Designing a nanobody against a bacterial PCRF domain-containing protein

A single tryptophan stood among a run of glutamates and aspartates at the site studied here, on a bacterial PCRF domain-containing protein. Arginines flanked this acidic stretch of helix, and an aspartate-bearing loop lay nearby.

Target sequence: MALKVEVSVGELLDKITILEIKSERIDDPAKLVNVRRELELLRDTWNASPLAATDVAAEVTGLKTVNEELWEIEDDIRRHEAAADFGESFVKLARSVYHANDRRAALKKDLNLKCGSTLVEEKSYVDYSREKD

Starting nanobody: DVQLVESGGGLVQPGGSLRLSCAASGFTFSKHRMGWFRQAPGKEREFIGTIRSINSATWYAVSEKGRFTISRDNSKNTLYLQMNSLRPEDTAVYYCARKSYDGDPWEYKYWGQGTLVTVSS

Computed backbone of the complex, before any changes:
């Protein structure tokens, strides 16, 4: 049994791209069953929405690409940490997290605006801080 | 079935160069981070370096900096290791490997059979 909450188009499609990346990279069959089940549920949610008629292919492709980049950056950061390699290349790498997250946020905003979503920021019945990533 | 097959090893003189290849099959090569390792007789397997699935950015162990270059050709499902200025201590069996995404971030799960590089005068 699952809870249902209102989420923005950008947040939903962002999560779909993350689950797609997991489904392509995880080897453990038990983990894959769970990832694919959640991915199917979210795809069904998107496809059942009238918003799915909107042509968002370019934005979703860009979002998946930036999420793939963030996954790779995390691996590289962990390599630098293990080697105690904190020179100029590490600084550039750490800054790339910031730049990649800015691109991700911009793509989510574009998706929300293109689909006319009323949930451009994370918002509920109470005041919340700005939408995170 | 995931398969990795290294080739290009052999006997080379000190100061020489070799280019190793790793042919990959059984998975979507372009979606996976790859790495090169080596193992000299009687020693533990040593990490050489890694290459991202996206944009082909690389990271190398400090000791190999500047002599070895990792590259990939996703259209041919092939990973490469260019080795220059070879030294007798580079003598080892060289392995390509595919990164595991299930557990420890340093873990490589799938390995080739290896190709022997011998550096000797």
């Amino acid at each position: 049994m699952a809870l249902k909450v209102e989420v923005s188009v950008g947040e939903l499609l962002d999560k779909i791209t993350i689950l797609e990346i997991k489904s392509e990279r995880i080897d453990d069959p038990a983990k894959l069953v769970n990832v694919r089940r959640e991915l199917e549920l979210l795809r069904d949610t998107w496809n059942a929405s009238p918003l799915a008629a909107t042509d968002v292919a370019a934005e979703v492709t860009g979002l998946k690409t930036v999420n793939e980049e963030l996954w790779e950056i995390e691996d590289d950061i962990r390599r630098h940490e293990a080697a105690a390699d904190f020179g100029e290349s590490f600084v550039k790498l750490a800054r790339s997290v910031y730049h990649a997250n800015d691109r991700r946020a911009a793509l989510k905003k574009d998706l929300n605006l293109k689909c006319g979503s009323t949930l451009v920021e994370e918002k509920s019945y109470v005041d919340y801080s700005r939408e995170k990533d | 079935d995931v398969q990795l097959v290294e080739s290009g090893g052999g006997l080379v003189q000190p100061g020489g160069s070799l280019r190793l290849s790793c042919a990959a099959s059984g998975f979507t090569f372009s979606k996976h981070r790859m790495g090169w390792f080596r193992q000299a007789p009687g020693k533990e397997r040593e990490f050489i370096g890694t290459i991202r699935s996206i944009n082909s950015a690389t990271w190398y162990a400090v000791s190999e900096k500047g002599r070895f270059t990792i590259s990939r050709d996703n259209s041919k499902n092939t990973l490469y290791l260019q080795m220059n200025s070879l030294r007798p201590e580079d003598t080892a069996v060289y392995y390509c490997a595919r990164k595991s995404y299930d557990g420890d971030p340093w873990e490589y799960k799938y390995w080739g059979q290896g190709t022997l590089v011998t550096v000797s005068s």

All structures and binding outcomes were computed predictions, untested by experiment. Residues are numbered sequentially along each chain, not by an antibody scheme.

In the starting design, the first lead, binder Arg33, Arg52 and Lys99 faced the target's acidic cluster of Glu72, Asp75 and Asp76. Binder Tyr101 rested against target Trp71 and Arg25, Trp59 covered target Arg79, His80 and Ala83, and Asp102 hydrogen-bonded to the target loop backbone at Asp27 and Asp28.

Round 1 tested S56G, K99E, P105F and W106Y, and the predicted effect was negligible. Glu99 traded a salt bridge with target Asp75 for one with Arg79, while Tyr106 shifted toward target Trp71. Phe105 only grazed target Arg78, where proline had packed, and position 56 still had no lasting contact. Gains and losses may have cancelled, and the starting design stayed.

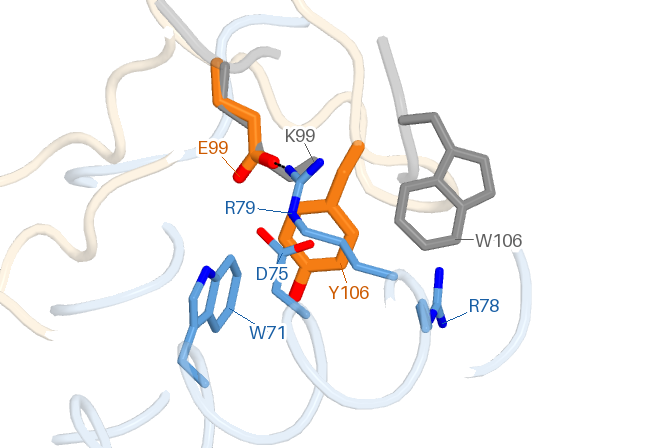
W106Y and K99E near target Trp71, Asp75 and Arg79, with the old binder laid onto the new pose (old side chains gray, new orange, target blue). Dashes in these pictures mark polar contacts in a single prediction; only those that persist from model to model count as bonds in the text.

In round 2, R33D, D102R, Y108E and Y110Q were expected to give far weaker binding than the current lead. No reliable complex emerged. Asp33 would have pointed a negative charge at the target's acidic cluster, a plausible cause, although the four swaps could not be separated.

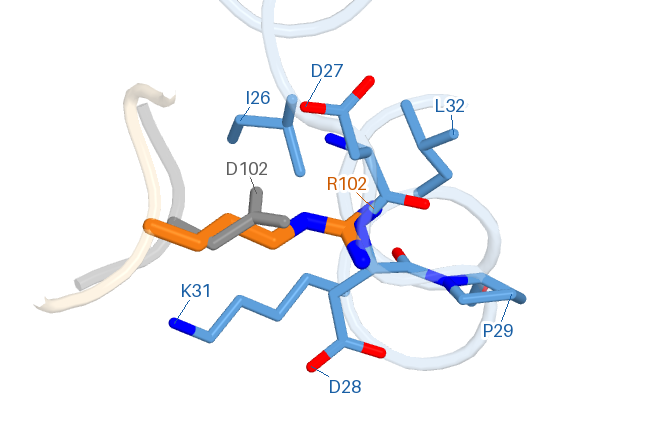
D102R laid onto the earlier design's pose, near target Asp27, Asp28 and Lys31.

For K31H with W106D, in round 3, the predicted affinity improved. His31 kept the backbone hydrogen bond to target Arg25 and added packing against Glu24, shedding both a salt bridge to target Glu68 and a close approach to the positive Lys64. Asp106 gave up tryptophan's contacts with target Arg78, Arg79 and Ala82. Neither swap could be credited alone, and both entered the current lead.

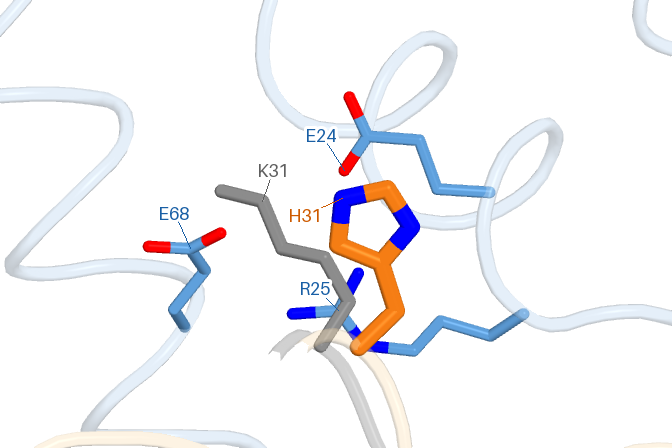
K31H beside target Glu24, Arg25 and Glu68.

Once T50R was introduced in round 4, the nanobody was predicted to bind far more loosely. Threonine had made no lasting contact. Arginine reached target Asp76 but also approached Arg79, and that repulsion probably outweighed the new salt bridge.

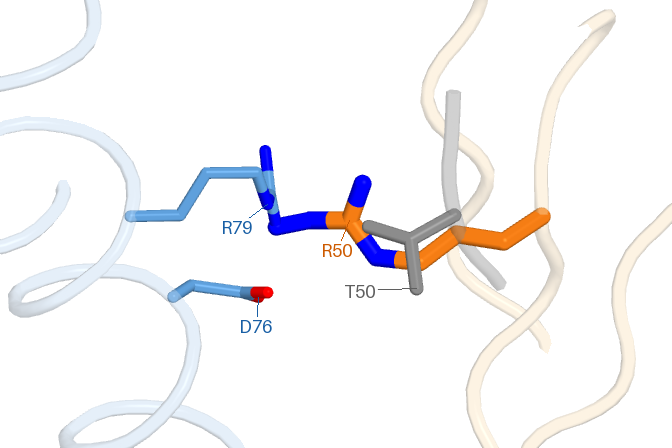
T50R beside target Asp76 and Arg79.

Round 5 tested R33N, S53D, W59L and D102G, and the computed verdict was strongly detrimental. The variant could not be placed with confidence. It removed the charge facing the target's acids, a large ring and the aspartate at the target loop, so the cause remained uncertain.

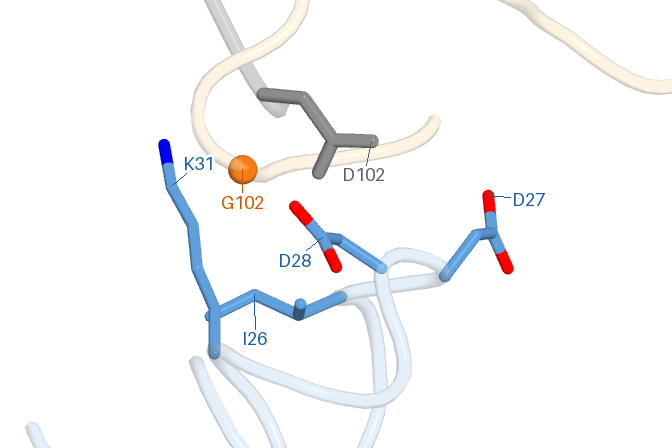
D102G near target Ile26, Asp27 and Asp28.

In round 6, T50E was expected to give stronger binding than the current lead. Where threonine had been idle, glutamate packed against target Arg79 and formed a salt bridge with it, despite the nearby Asp76. Binder Tyr101 also gained a hydrogen bond to target Asp75. Together with round 4, this suggested that target Arg79 determined which charge suited the position. Glu50 was carried forward.

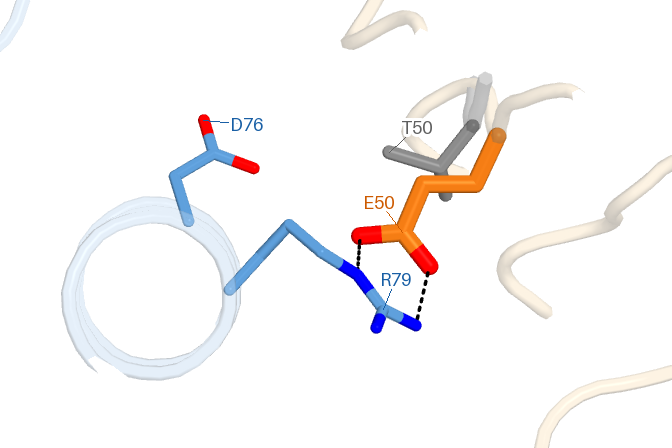
T50E beside target Asp76 and Arg79.

For H31D with R52N, in round 7, the modelled affinity declined sharply. Asp31 lost histidine's packing and brought negative charge near target Glu24 and Glu68. Asn52 offered target Asp76 only a hydrogen bond in place of a salt bridge. Either change could have spoiled the charge match.

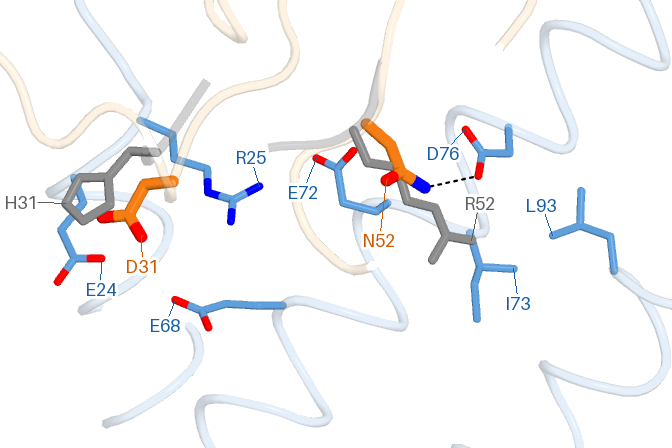
H31D and R52N among target Glu24, Arg25, Glu68 and Asp76.

Once H32I was made in round 8, the modelled binding became much looser. Isoleucine touched target Arg25 as histidine had, but binder Arg33, Lys99 and Tyr101 each lost an interaction with target Asp75. The branched side chain may have displaced its neighbors.

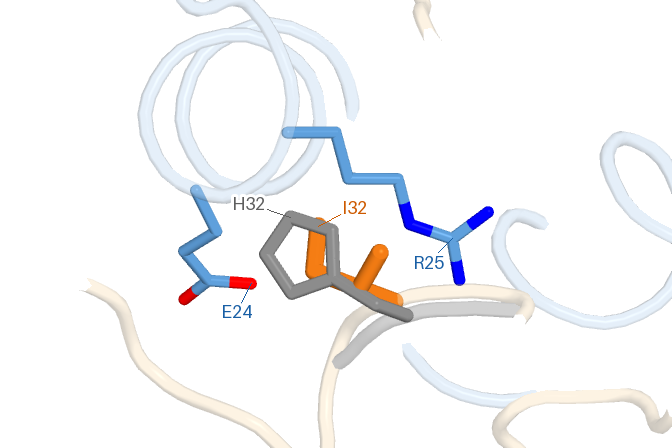
H32I beside target Glu24 and Arg25.

Round 9 tested H31Y, H32E, R33Y and S100Y, and the predicted effect was severely harmful. With no dependable bound structure, contacts could not explain it, though added bulk and the loss of Arg33's charge were both suspects.

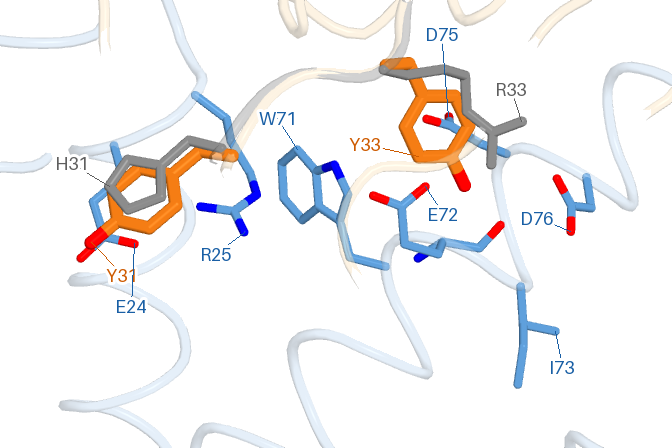
R33Y and H31Y laid onto the earlier design's pose, near target Arg25, Glu72 and Asp75.

In round 10, R33Y alone was expected to give much weaker binding than the current lead. Tyrosine lay against target Glu72 and Asp75 and hydrogen-bonded to the latter, but arginine's salt bridges were gone. A neutral donor apparently could not replace a cation among these acids.

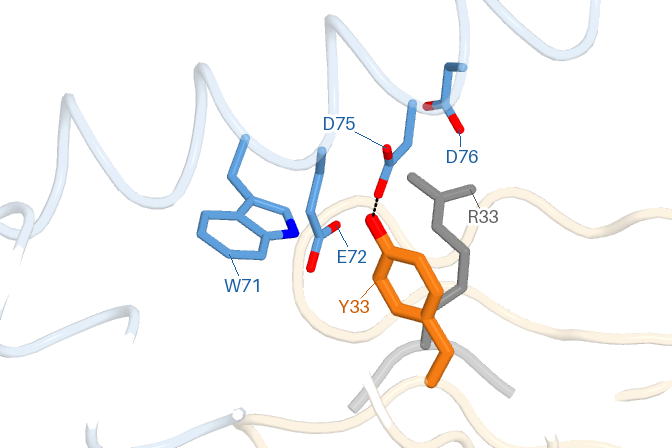
R33Y facing target Glu72, Asp75 and Asp76.

For E50A, in round 11, the computed affinity fell steeply. Alanine lost both the packing and the salt bridge with target Arg79, supporting the inference that glutamate's benefit came from that pairing and not simply from removing threonine.

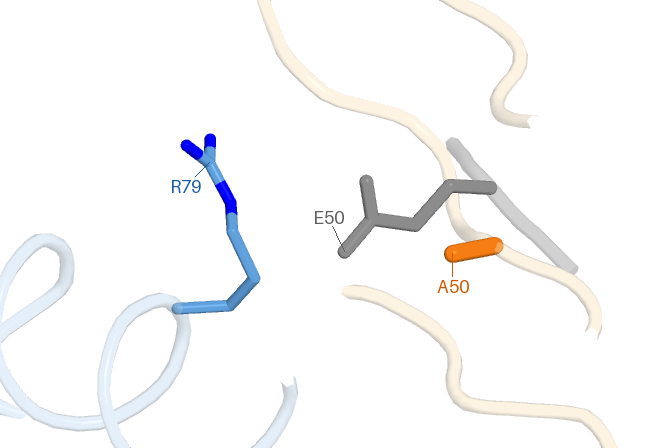
E50A near target Arg79.

Once Y101Q was in place in round 12, the nanobody was predicted to hold the target far less tightly. Glutamine still touched target Arg25 and hydrogen-bonded to Trp71, but lost the ring's packing against Trp71 and Asp75. Binder Lys99 also lost its salt bridge to target Asp75.

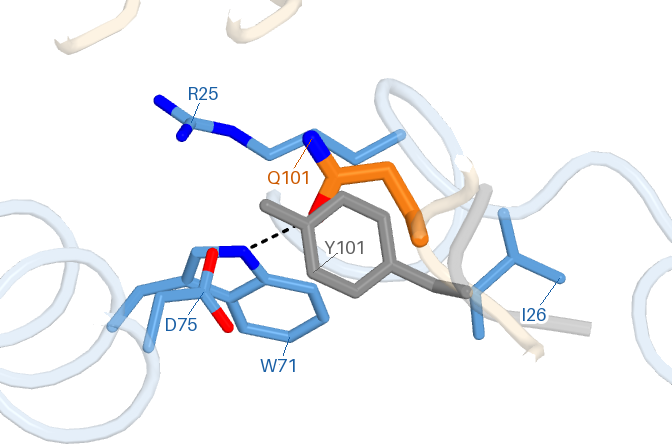
Y101Q among target Arg25, Trp71 and Asp75.

Round 13 tested Y101I, and the computed verdict was again strongly detrimental. Isoleucine preserved packing with target Arg25 and Trp71 but missed Asp75, and binder Lys99 again lost its bridge. Hydrophobicity alone seemed insufficient where tyrosine had spanned the site.

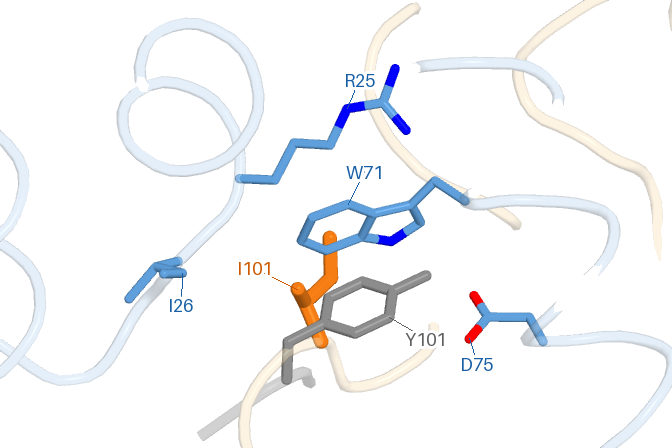
Y101I among target Arg25, Trp71 and Asp75.

In round 14, H32F with R33K was expected to bind on par with the current lead. Phe32 maintained contact with target Arg25, and Lys33 kept the bridges to target Asp75 and Asp76 while releasing Glu72. Positive charge thus seemed more important than arginine's shape. The pair was not carried forward.

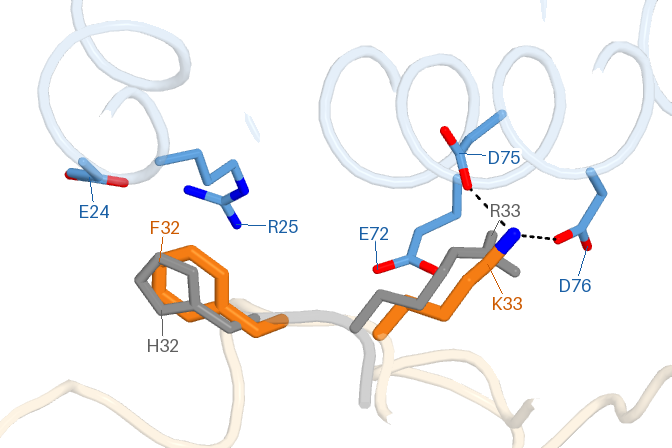
R33K and H32F near target Arg25, Glu72, Asp75 and Asp76.

For H31L, in round 15, the predicted affinity declined. Leucine still lay against target Glu24 and Arg25, but the backbone hydrogen bond to Arg25 disappeared, perhaps because the binder loop sat differently.

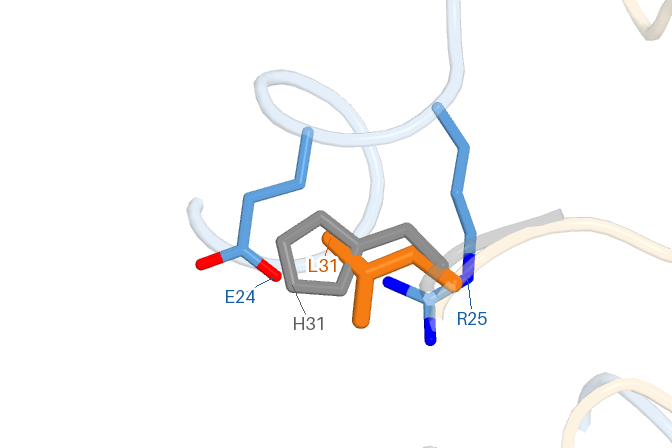
H31L beside target Glu24 and Arg25.

Once R33F was introduced in round 16, the computed binding loosened greatly. Phenylalanine contacted target Glu72 and Asp75 without forming salt bridges. Like tyrosine, it probably covered these acids without compensating their charge.

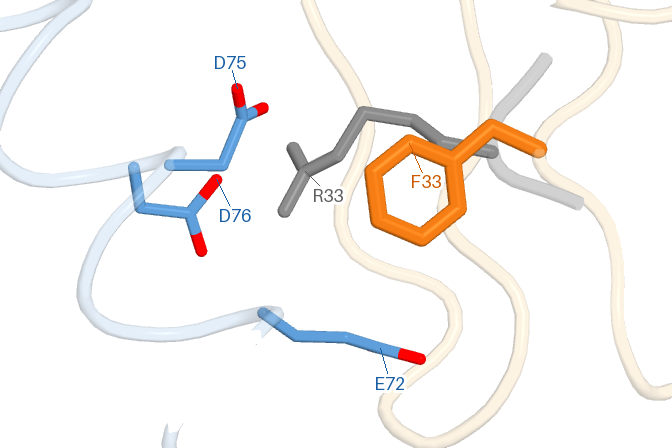
R33F facing target Glu72, Asp75 and Asp76.

Round 17 tested R52G, R98E, S100F and D102E, and the prediction was heavily unfavorable. No trustworthy complex was obtained. The swaps removed the arginines paired with target Asp76 and Asp27, which may have contributed, but no single cause was isolated.

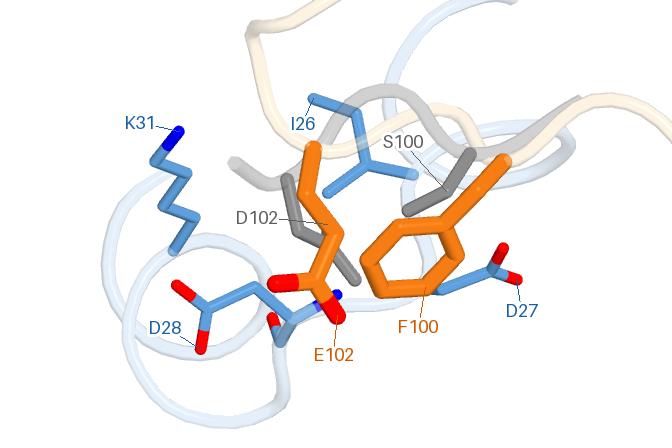
D102E and S100F near target Ile26, Asp27 and Asp28.

In round 18, R33K, S53A, K99R and K109R were expected to give stronger binding than the current lead. Lys33 bridged target Asp75 and Asp76, while Ala53 lost serine's side-chain hydrogen bond to target Glu72 but kept the backbone one. Arg99 retained the bridge to target Asp75 and added packing there and against Arg79, despite nearby positive charges. Arg109 reached target Asp27, whereas lysine had lacked a steady partner. The added contacts may have explained the gain, and all four swaps were kept together.

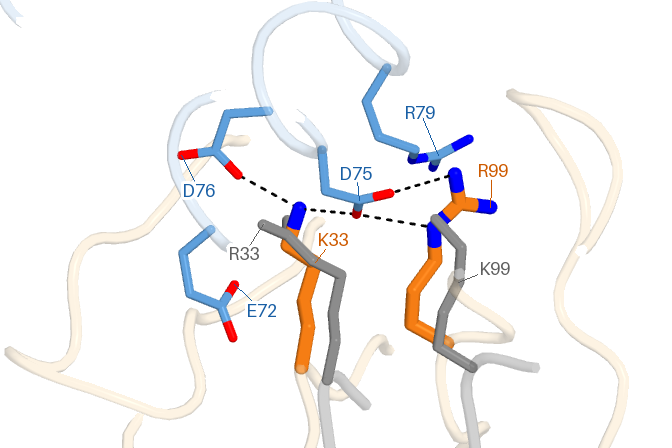
R33K and K99R among target Glu72, Asp75, Asp76 and Arg79.

The best design overall came from round 18 and carried K31H, R33K, T50E, S53A, K99R, W106D and K109R. Its interface was modelled with confidence, and its predicted binding was far better than at the start.

Final nanobody: DVQLVESGGGLVQPGGSLRLSCAASGFTFSHHKMGWFRQAPGKEREFIGEIRAINSATWYAVSEKGRFTISRDNSKNTLYLQMNSLRPEDTAVYYCARRSYDGDPDEYRYWGQGTLVTVSS

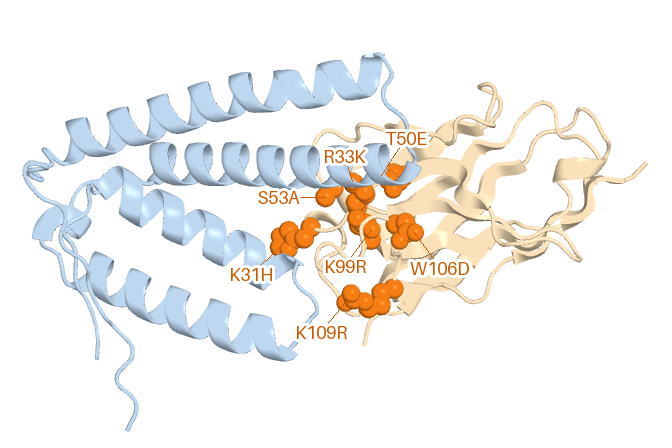
The final complex, with the target pale blue, the binder pale orange and side chains that differ from the start as orange spheres.

The predictions favored a binder that matched this target's charges locally. Lysine or arginine at binder position 33 suited target Asp75 and Asp76, supported by Arg52 and a basic residue at 99, while position 50 called for glutamate opposite target Arg79. Tyrosine was preferred at binder position 101, across target Arg25, Trp71 and Asp75. Histidines suited binder positions 31 and 32, with phenylalanine apparently tolerated at 32. Binder Trp59 lay on the target helix, and Arg98, Asp102 and Arg109 met the target loop, although none was tested alone. The predictions argued against neutral rings at binder position 33, arginine or alanine at 50, leucine at 31, isoleucine at 32, and smaller replacements for Tyr101.